# A helical minibinder against a YcgL domain

A leucine in the middle of three consecutive leucines marked this site, lying on a strand with lysines nearby. The target was the bacterial YcgL domain-containing protein IMCC3088_283, and its partner was a 63-residue minibinder. Every structure here was computed, and every verdict on binding came from a predicted score for the interface, with nothing measured.

Target sequence: MLTQIYASDRKPGYYLYVPKDANLQDLPEALIKPLGALRKSLLLMITPAQKLANADPVKVLESLTERGFYLQLPPKDDPLEALYS

Starting binder: GPELSPEEVADMKANAQMVFDYLLKEGDTEELREFFPMQIGNAENPELREAYKKLLEKWKAKQ

Computed backbone of the complex, before any changes:
């Protein structure tokens, strides 16, 4: 899936993944408002085999397909992983 | 975050080629004009940045 990645200046280390042709206005305000201004970072062809530094490509593709976005948090700020241990 | 491993760099370089080939095949000239400054400007890894620059030179040669 051809995927546009955005970086958040307000929340450093947060990246928003969307399909390249996505309209950001269609995304939930609860997602977009906290991120503030978004700038285009990288354009990738994401496949299930594509290694990503801080994301599982299979989970990314599922989220893009089902919700139209994937939000990547910084590795140090993933409290949900701690809760599921 | 961790630095990119040699394998991750190779995967990202292969990805860069796939995106370039896709955009070129689709004839999306406007997207290609945005793609190169964005990828070159945002690539922190020097080897990956050089790969994007090589693709840009290939594209200029096809113009």
């Amino acid at each position: 899936m051809l995927t546009q990645i955005y970086a958040s200046d307000r929340k450093p280390g947060y990246y928003l993944y969307v399909p390249k042709d996505a309209n950001l206005q269609d995304l939930p305000e609860a997602l977009i408002k906290p991120l503030g201004a978004l700038r285009k970072s990288l354009l990738l062809m994401i496949t299930p085999a594509q290694k990503l530094a801080n994301a599982d490509p299979v989970k990314v593709l599922e989220s893009l397909t089902e919700r139209g976005f994937y939000l990547q948090l910084p590795p140090k700020d993933d409290p949900l992983e701690a809760l599921y241990s | 975050g961790p630095e990119l491993s040699p394998e991750e760099v190779a995967d990202m370089k292969a990805n860069a080629q796939m995106v370039f080939d896709y955009l070129l095949k689709e004839g999306d000239t406007e997207e290609l004009r945005e793609f190169f400054p964005m990828q070159i400007g945002n690539a922190e890894n020097p080897e990956l940045r050089e790969a994007y620059k090589k693709l840009l030179e290939k594209w200029k040669a096809k113009q």

That central leucine, the target's Leu43, met both of the binder's contacting helices. From the first, binder Val19 and Tyr22 lay against target Leu2 and Met45, while Asn15 hydrogen-bonded to Gln50 and the Met45 backbone. From the second, binder Met38, Gln39 and Asn42 followed the target strand between Lys40 and Leu43.

## D11H/E31W

The D11H/E31W candidate ranked far lower than the starting design. Binder Asp11 had only grazed target Gln50 and Lys51, whereas Glu31 had rested on Leu43 and formed a salt bridge with Lys20. Tryptophan cannot supply that charge, which may have mattered, but no reliable pose emerged and neither swap was tried alone.

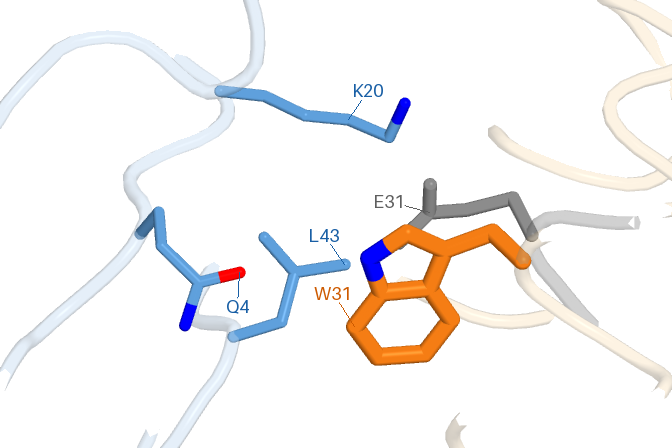
E31W near Gln4, Lys20 and Leu43, with the old side chain gray, the new one orange and target residues blue. Each close-up shows one of several predicted models, with close polar atoms joined by dashes; the discussion ignores those that don't recur across predictions.

## Q39M

Predicted binding improved with Q39M. In the second helix, binder Gln39 had lain against target Leu42 and hydrogen-bonded to the Leu43 backbone. Methionine kept the Leu42 contact without the bond, and neighboring Met38 lost touch with target Gln4. The contacts alone did not explain the gain, though a flexible nonpolar chain plausibly suited the leucine better than an amide. This became the best design so far.

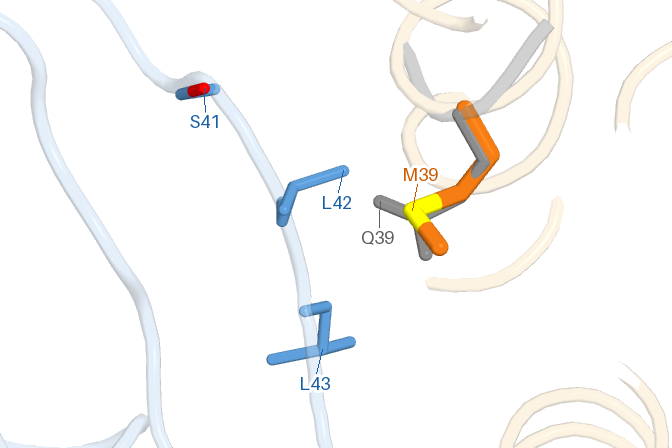
Q39M beside target Ser41, Leu42 and Leu43.

## Y22F/N42L

Y22F/N42L was predicted to be severely damaging. Binder Tyr22 had covered target Leu2 and Met45, and Asn42 had hydrogen-bonded to the Ser41 backbone. Phenylalanine retains the ring, while leucine has no side-chain group to make that bond, so N42L seemed the likelier cause. Without a dependable pose, this remained an inference.

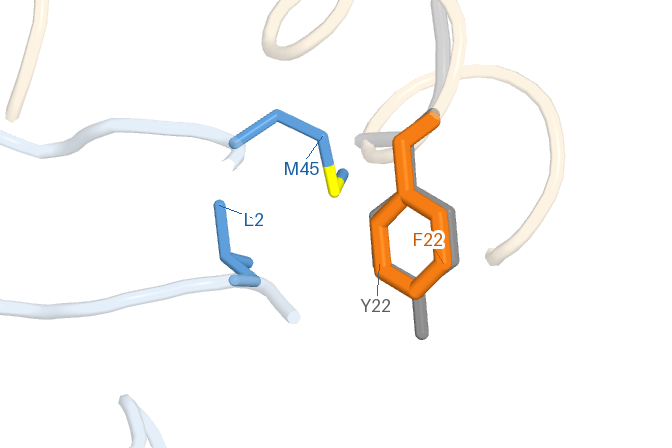
Y22F beside target Leu2 and Met45.

## L23K/N42R

With L23K/N42R, predicted affinity fell steeply. Binder Leu23 had sat at the fringe of target Leu2 and Leu43, so lysine brought charge toward a nonpolar patch. Arginine replaced the short amide at target Ser41 with a long cation near Lys40. Either could have been unfavorable, and the model could not place this binder confidently.

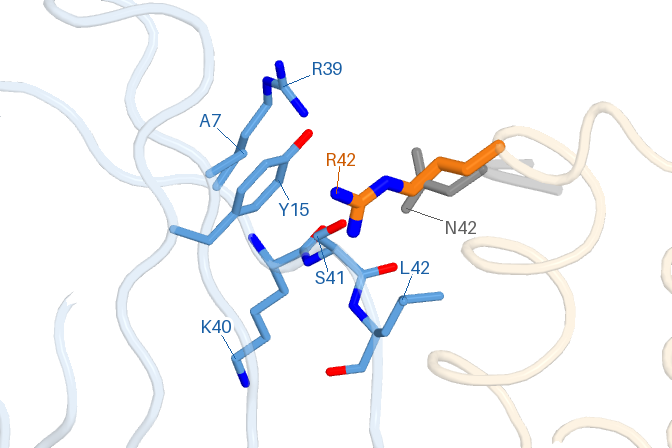
N42R, laid onto the earlier design's pose, near target Arg39, Lys40, Ser41 and Leu42.

## D11N/N42D

The D11N/N42D candidate was far inferior by the score. Binder Asn11 skimmed target Gln50 and Lys51 just as aspartate had. Asp42 touched target Ser41 and Leu42 and still hydrogen-bonded to Ser41, but no longer to its backbone. Losing that backbone bond was a possible cause, although the pairing left it unproven.

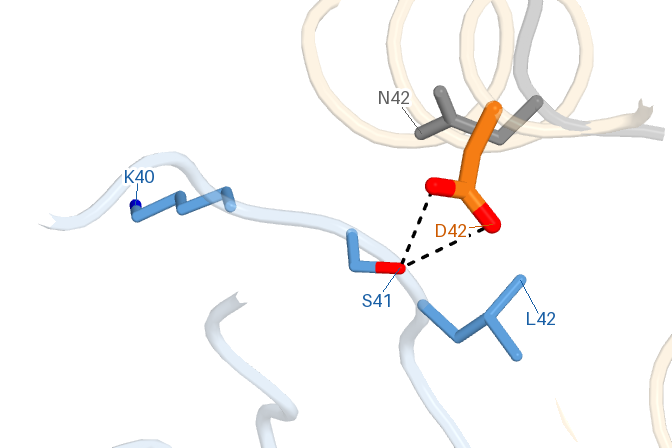
N42D beside target Lys40, Ser41 and Leu42.

## E8V/D11S

E8V/D11S ranked higher. Binder Glu8, early in the first helix, had made no lasting contact, whereas valine settled against Leu52 and Ala53 in a target loop. Ser11 turned a glancing approach into packing on Lys51 and hydrogen bonds to Gln50 and the Lys51 backbone. Nonpolar cover and a compact hydroxyl both appeared to suit this loop, though their shares could not be separated. Both swaps joined Q39M in the best design so far.

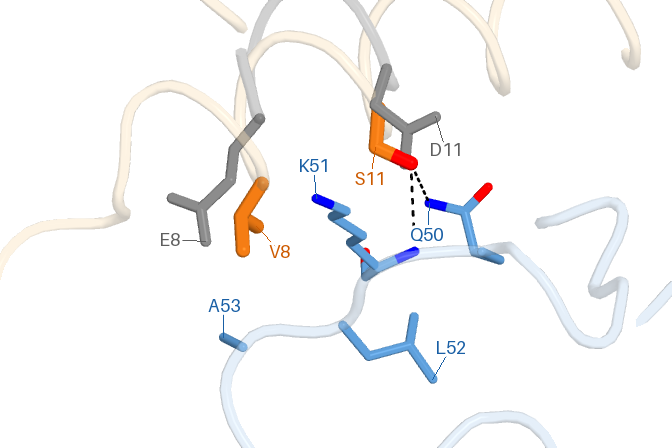
E8V/D11S against target Gln50, Lys51, Leu52 and Ala53.

## V19I

V19I sharply reduced predicted binding. Isoleucine touched the same target residues as valine: Leu2, Leu43, Leu44 and Met45. Along the same helix, however, binder Met12 lost Leu44, and Tyr22 lost Leu2 and Met45. The extra carbon probably overfilled a close fit and propped the helix away from the target.

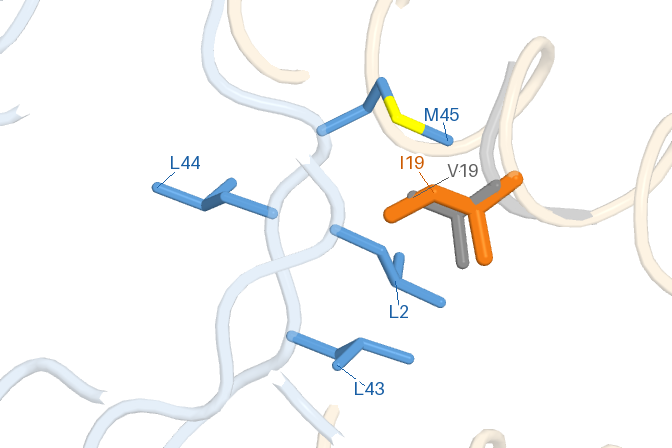
V19I among target Leu2, Leu43, Leu44 and Met45.

## N15S/M38L

Predicted affinity decreased with N15S/M38L. Binder Ser15 kept the hydrogen bond to the target's Met45 backbone but gave up asparagine's Gln50 bond and its packing. Leu38 retained target Lys40, Ser41 and Leu42 but missed Leu43. Elsewhere, binder Met12 and Glu34 lost packing, while Val8 and Met39 gained some. This candidate could not show which swap was responsible.

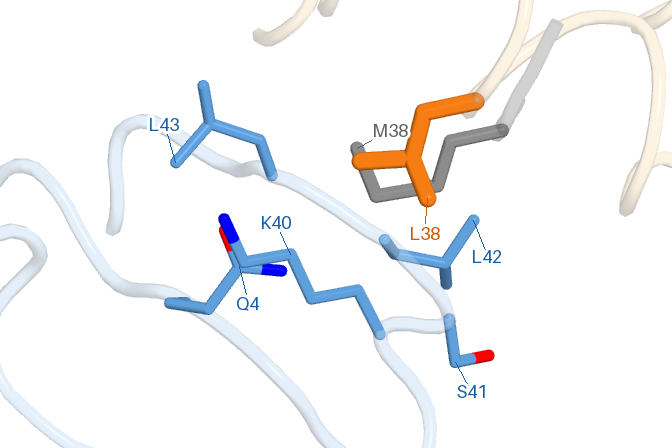
M38L, from N15S/M38L, near target Gln4 and Lys40 through Leu43.

## M38L

On its own, M38L ranked lower than the best design so far. Binder Leu38 again fell short of target Leu43, and Glu34 again stopped packing against Lys40. Methionine's longer, unbranched chain seemed better able to stretch along the strand. This swap was enough to account for the preceding decline.

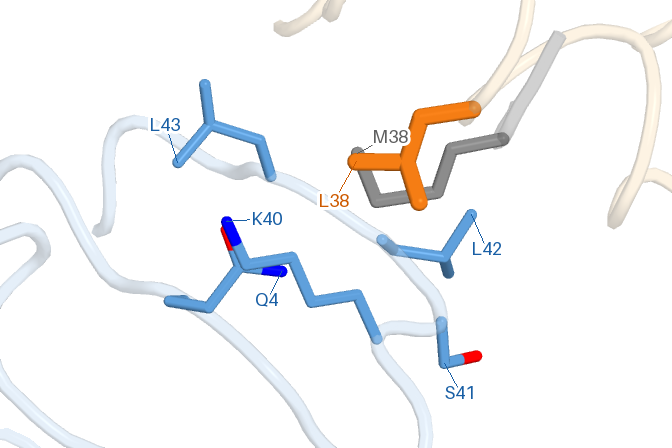
M38L beside target Gln4, Lys40, Ser41, Leu42 and Leu43.

## M38Y

The M38Y swap was predicted to be highly damaging. Where methionine had nestled along the strand, tyrosine only brushed target Arg39, Lys40 and Ser41, and the binder shifted. Its Phe35 gained target Leu42, but Glu34 lost the Lys40 salt bridge and Asn42 lost the Ser41 backbone bond. The rigid ring apparently could not fit the space.

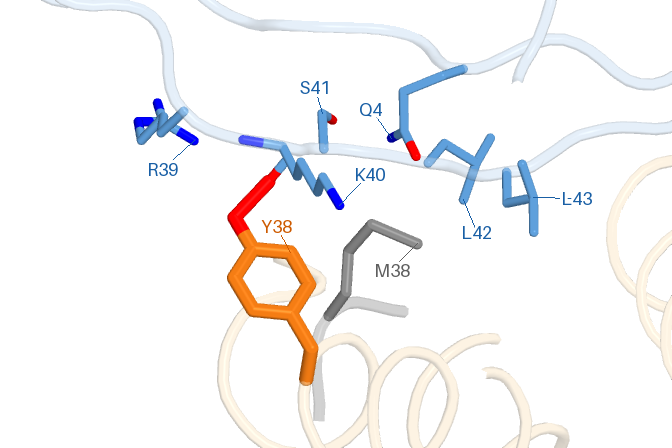
M38Y near target Gln4 and Arg39 through Leu43.

## Y22H

Y22H left predicted binding essentially unchanged. Binder His22 stayed on target Met45 but no longer reached Leu2. A smaller, more polar ring evidently sufficed, suggesting that tyrosine's Leu2 contact contributed little. The best design so far retained Tyr22.

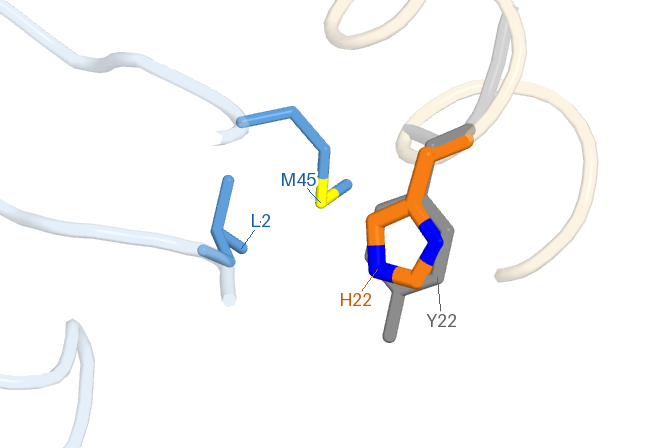
Y22H beside target Leu2 and Met45.

## M12R/M38L

The M12R/M38L pair was inferior by the score. Binder Arg12 abandoned methionine's contact with target Leu44 and only skirted Leu42, Gln50 and Ala53, while Val8 lost Leu52. Leu38 once more missed target Leu43, and Glu34 lost its packing on Lys40. The decline resembled that from M38L alone, so arginine need not have added to it.

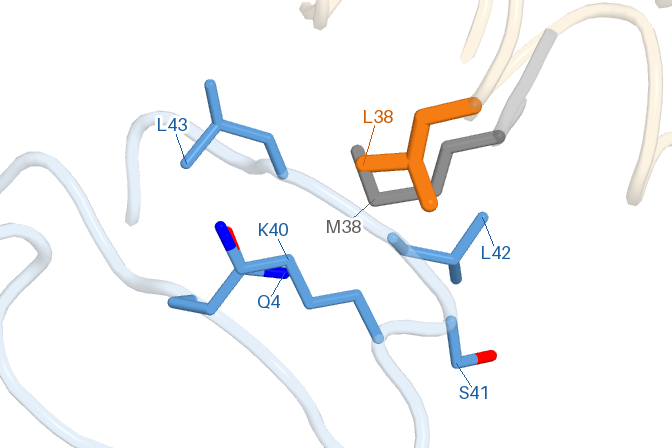
M38L, from M12R/M38L, near target Gln4 and Lys40 through Leu43.

## M12R/N15S

M12R/N15S was predicted to be tolerated, ranking about level with the best design so far. Binder Arg12 left target Leu44, Ser15 kept only its bond to the Met45 backbone, and Val8 traded Leu52 for Lys51. The surviving backbone bond may have been the useful part of asparagine's role. Neither swap was carried forward.

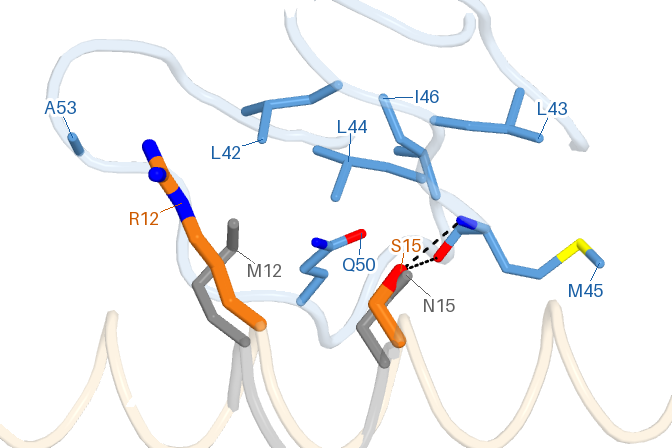
M12R/N15S near target Leu42, Leu44, Met45, Gln50 and Ala53.

## M12R

Alone, M12R made no appreciable difference to predicted affinity. Binder Arg12 again lost target Leu44 and made only glancing contacts. Val8 let go of target Leu52, while binder Glu7 came to rest on Lys51. Position 12 therefore looked permissive, perhaps because arginine could keep its charge in solvent. Met12 stayed in place.

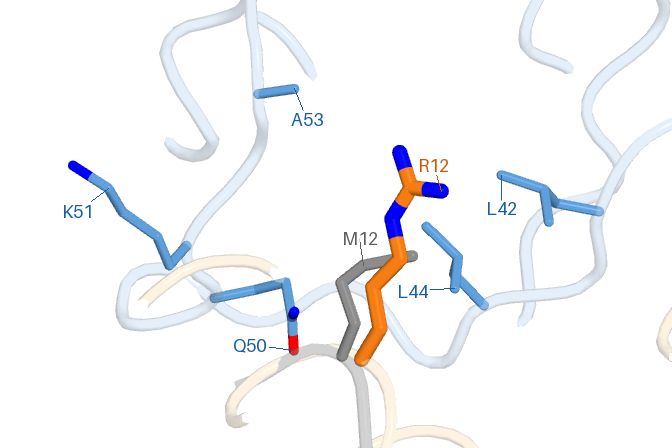
M12R near target Leu42, Leu44, Gln50, Lys51 and Ala53.

## E7P/E31R

Predicted binding was reduced by E7P/E31R. Binder Pro7, like the glutamate before it, scarcely met target Lys51. Arg31 kept the packing on target Lys20 and Leu43 and found a salt bridge with Asp21, but it placed a positive charge next to Lys20. Repulsion there probably outweighed the new pairing, although proline's effect on the first helix could not be excluded.

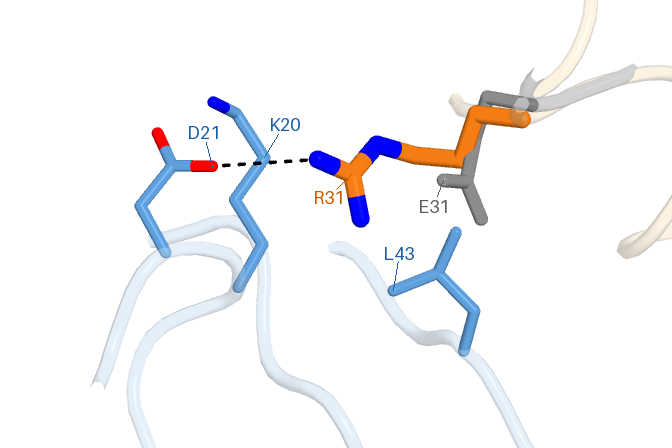
E31R beside target Lys20, Asp21 and Leu43.

## M39Y

M39Y ranked far lower. Binder Tyr39 reached beyond methionine's Leu42 contact to target Ser41 and Leu43, and hydrogen-bonded to Gln4 and the Leu43 backbone. Binder Leu4 and Glu7 also gained contacts with the target loop. Meanwhile, binder Met38 lost Ser41, Leu42 and Leu43. The ring seemed to have crowded out a neighbor whose fit mattered more than the added bonds.

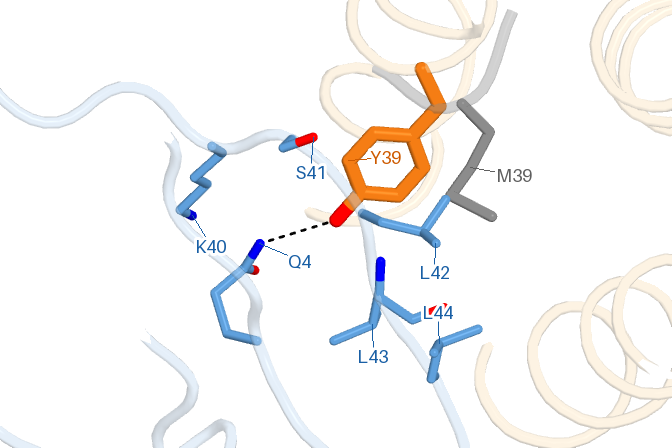
M39Y among target Gln4 and Lys40 through Leu44.

## The resulting design

The best design overall carried E8V/D11S/Q39M. It ranked far higher than the start, and its interface was predicted with confidence.

Final binder: GPELSPEVVASMKANAQMVFDYLLKEGDTEELREFFPMMIGNAENPELREAYKKLLEKWKAKQ

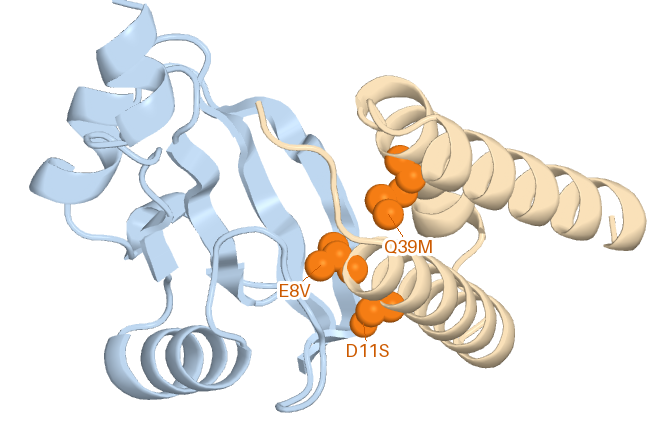
The final complex, with the target pale blue, the binder pale orange and the side chains changed by E8V/D11S/Q39M as orange spheres.

## What this target favored

The predictions favored closely fitted nonpolar side chains along the target's leucine-rich strand. Binder position 19 did best with a small valine against Leu2, Leu43, Leu44 and Met45, and even isoleucine appeared too large. Position 38 favored a methionine reaching from Lys40 to Leu43, and position 39 a methionine on Leu42. Tyrosine at either position, and leucine at 38, were swaps to avoid.

At the target loop, the predictions favored binder Val8 together with Ser11, pairing nonpolar contact with short hydrogen bonds. They also supported keeping binder Glu31 opposite target Lys20 and Asn42 at the Ser41 backbone, though both were only ever changed alongside other swaps. Binder Glu34, paired with target Lys40, and Phe35, on Leu43, completed the interface but went untested.

There was more freedom at binder position 12, which accepted arginine, and at 22, which accepted histidine. Position 15 accepted serine alongside Arg12, with its backbone bond intact. Across the site, the predictions favored side chains that left their neighbors seated over bulkier ones that gained contacts at their neighbors' expense.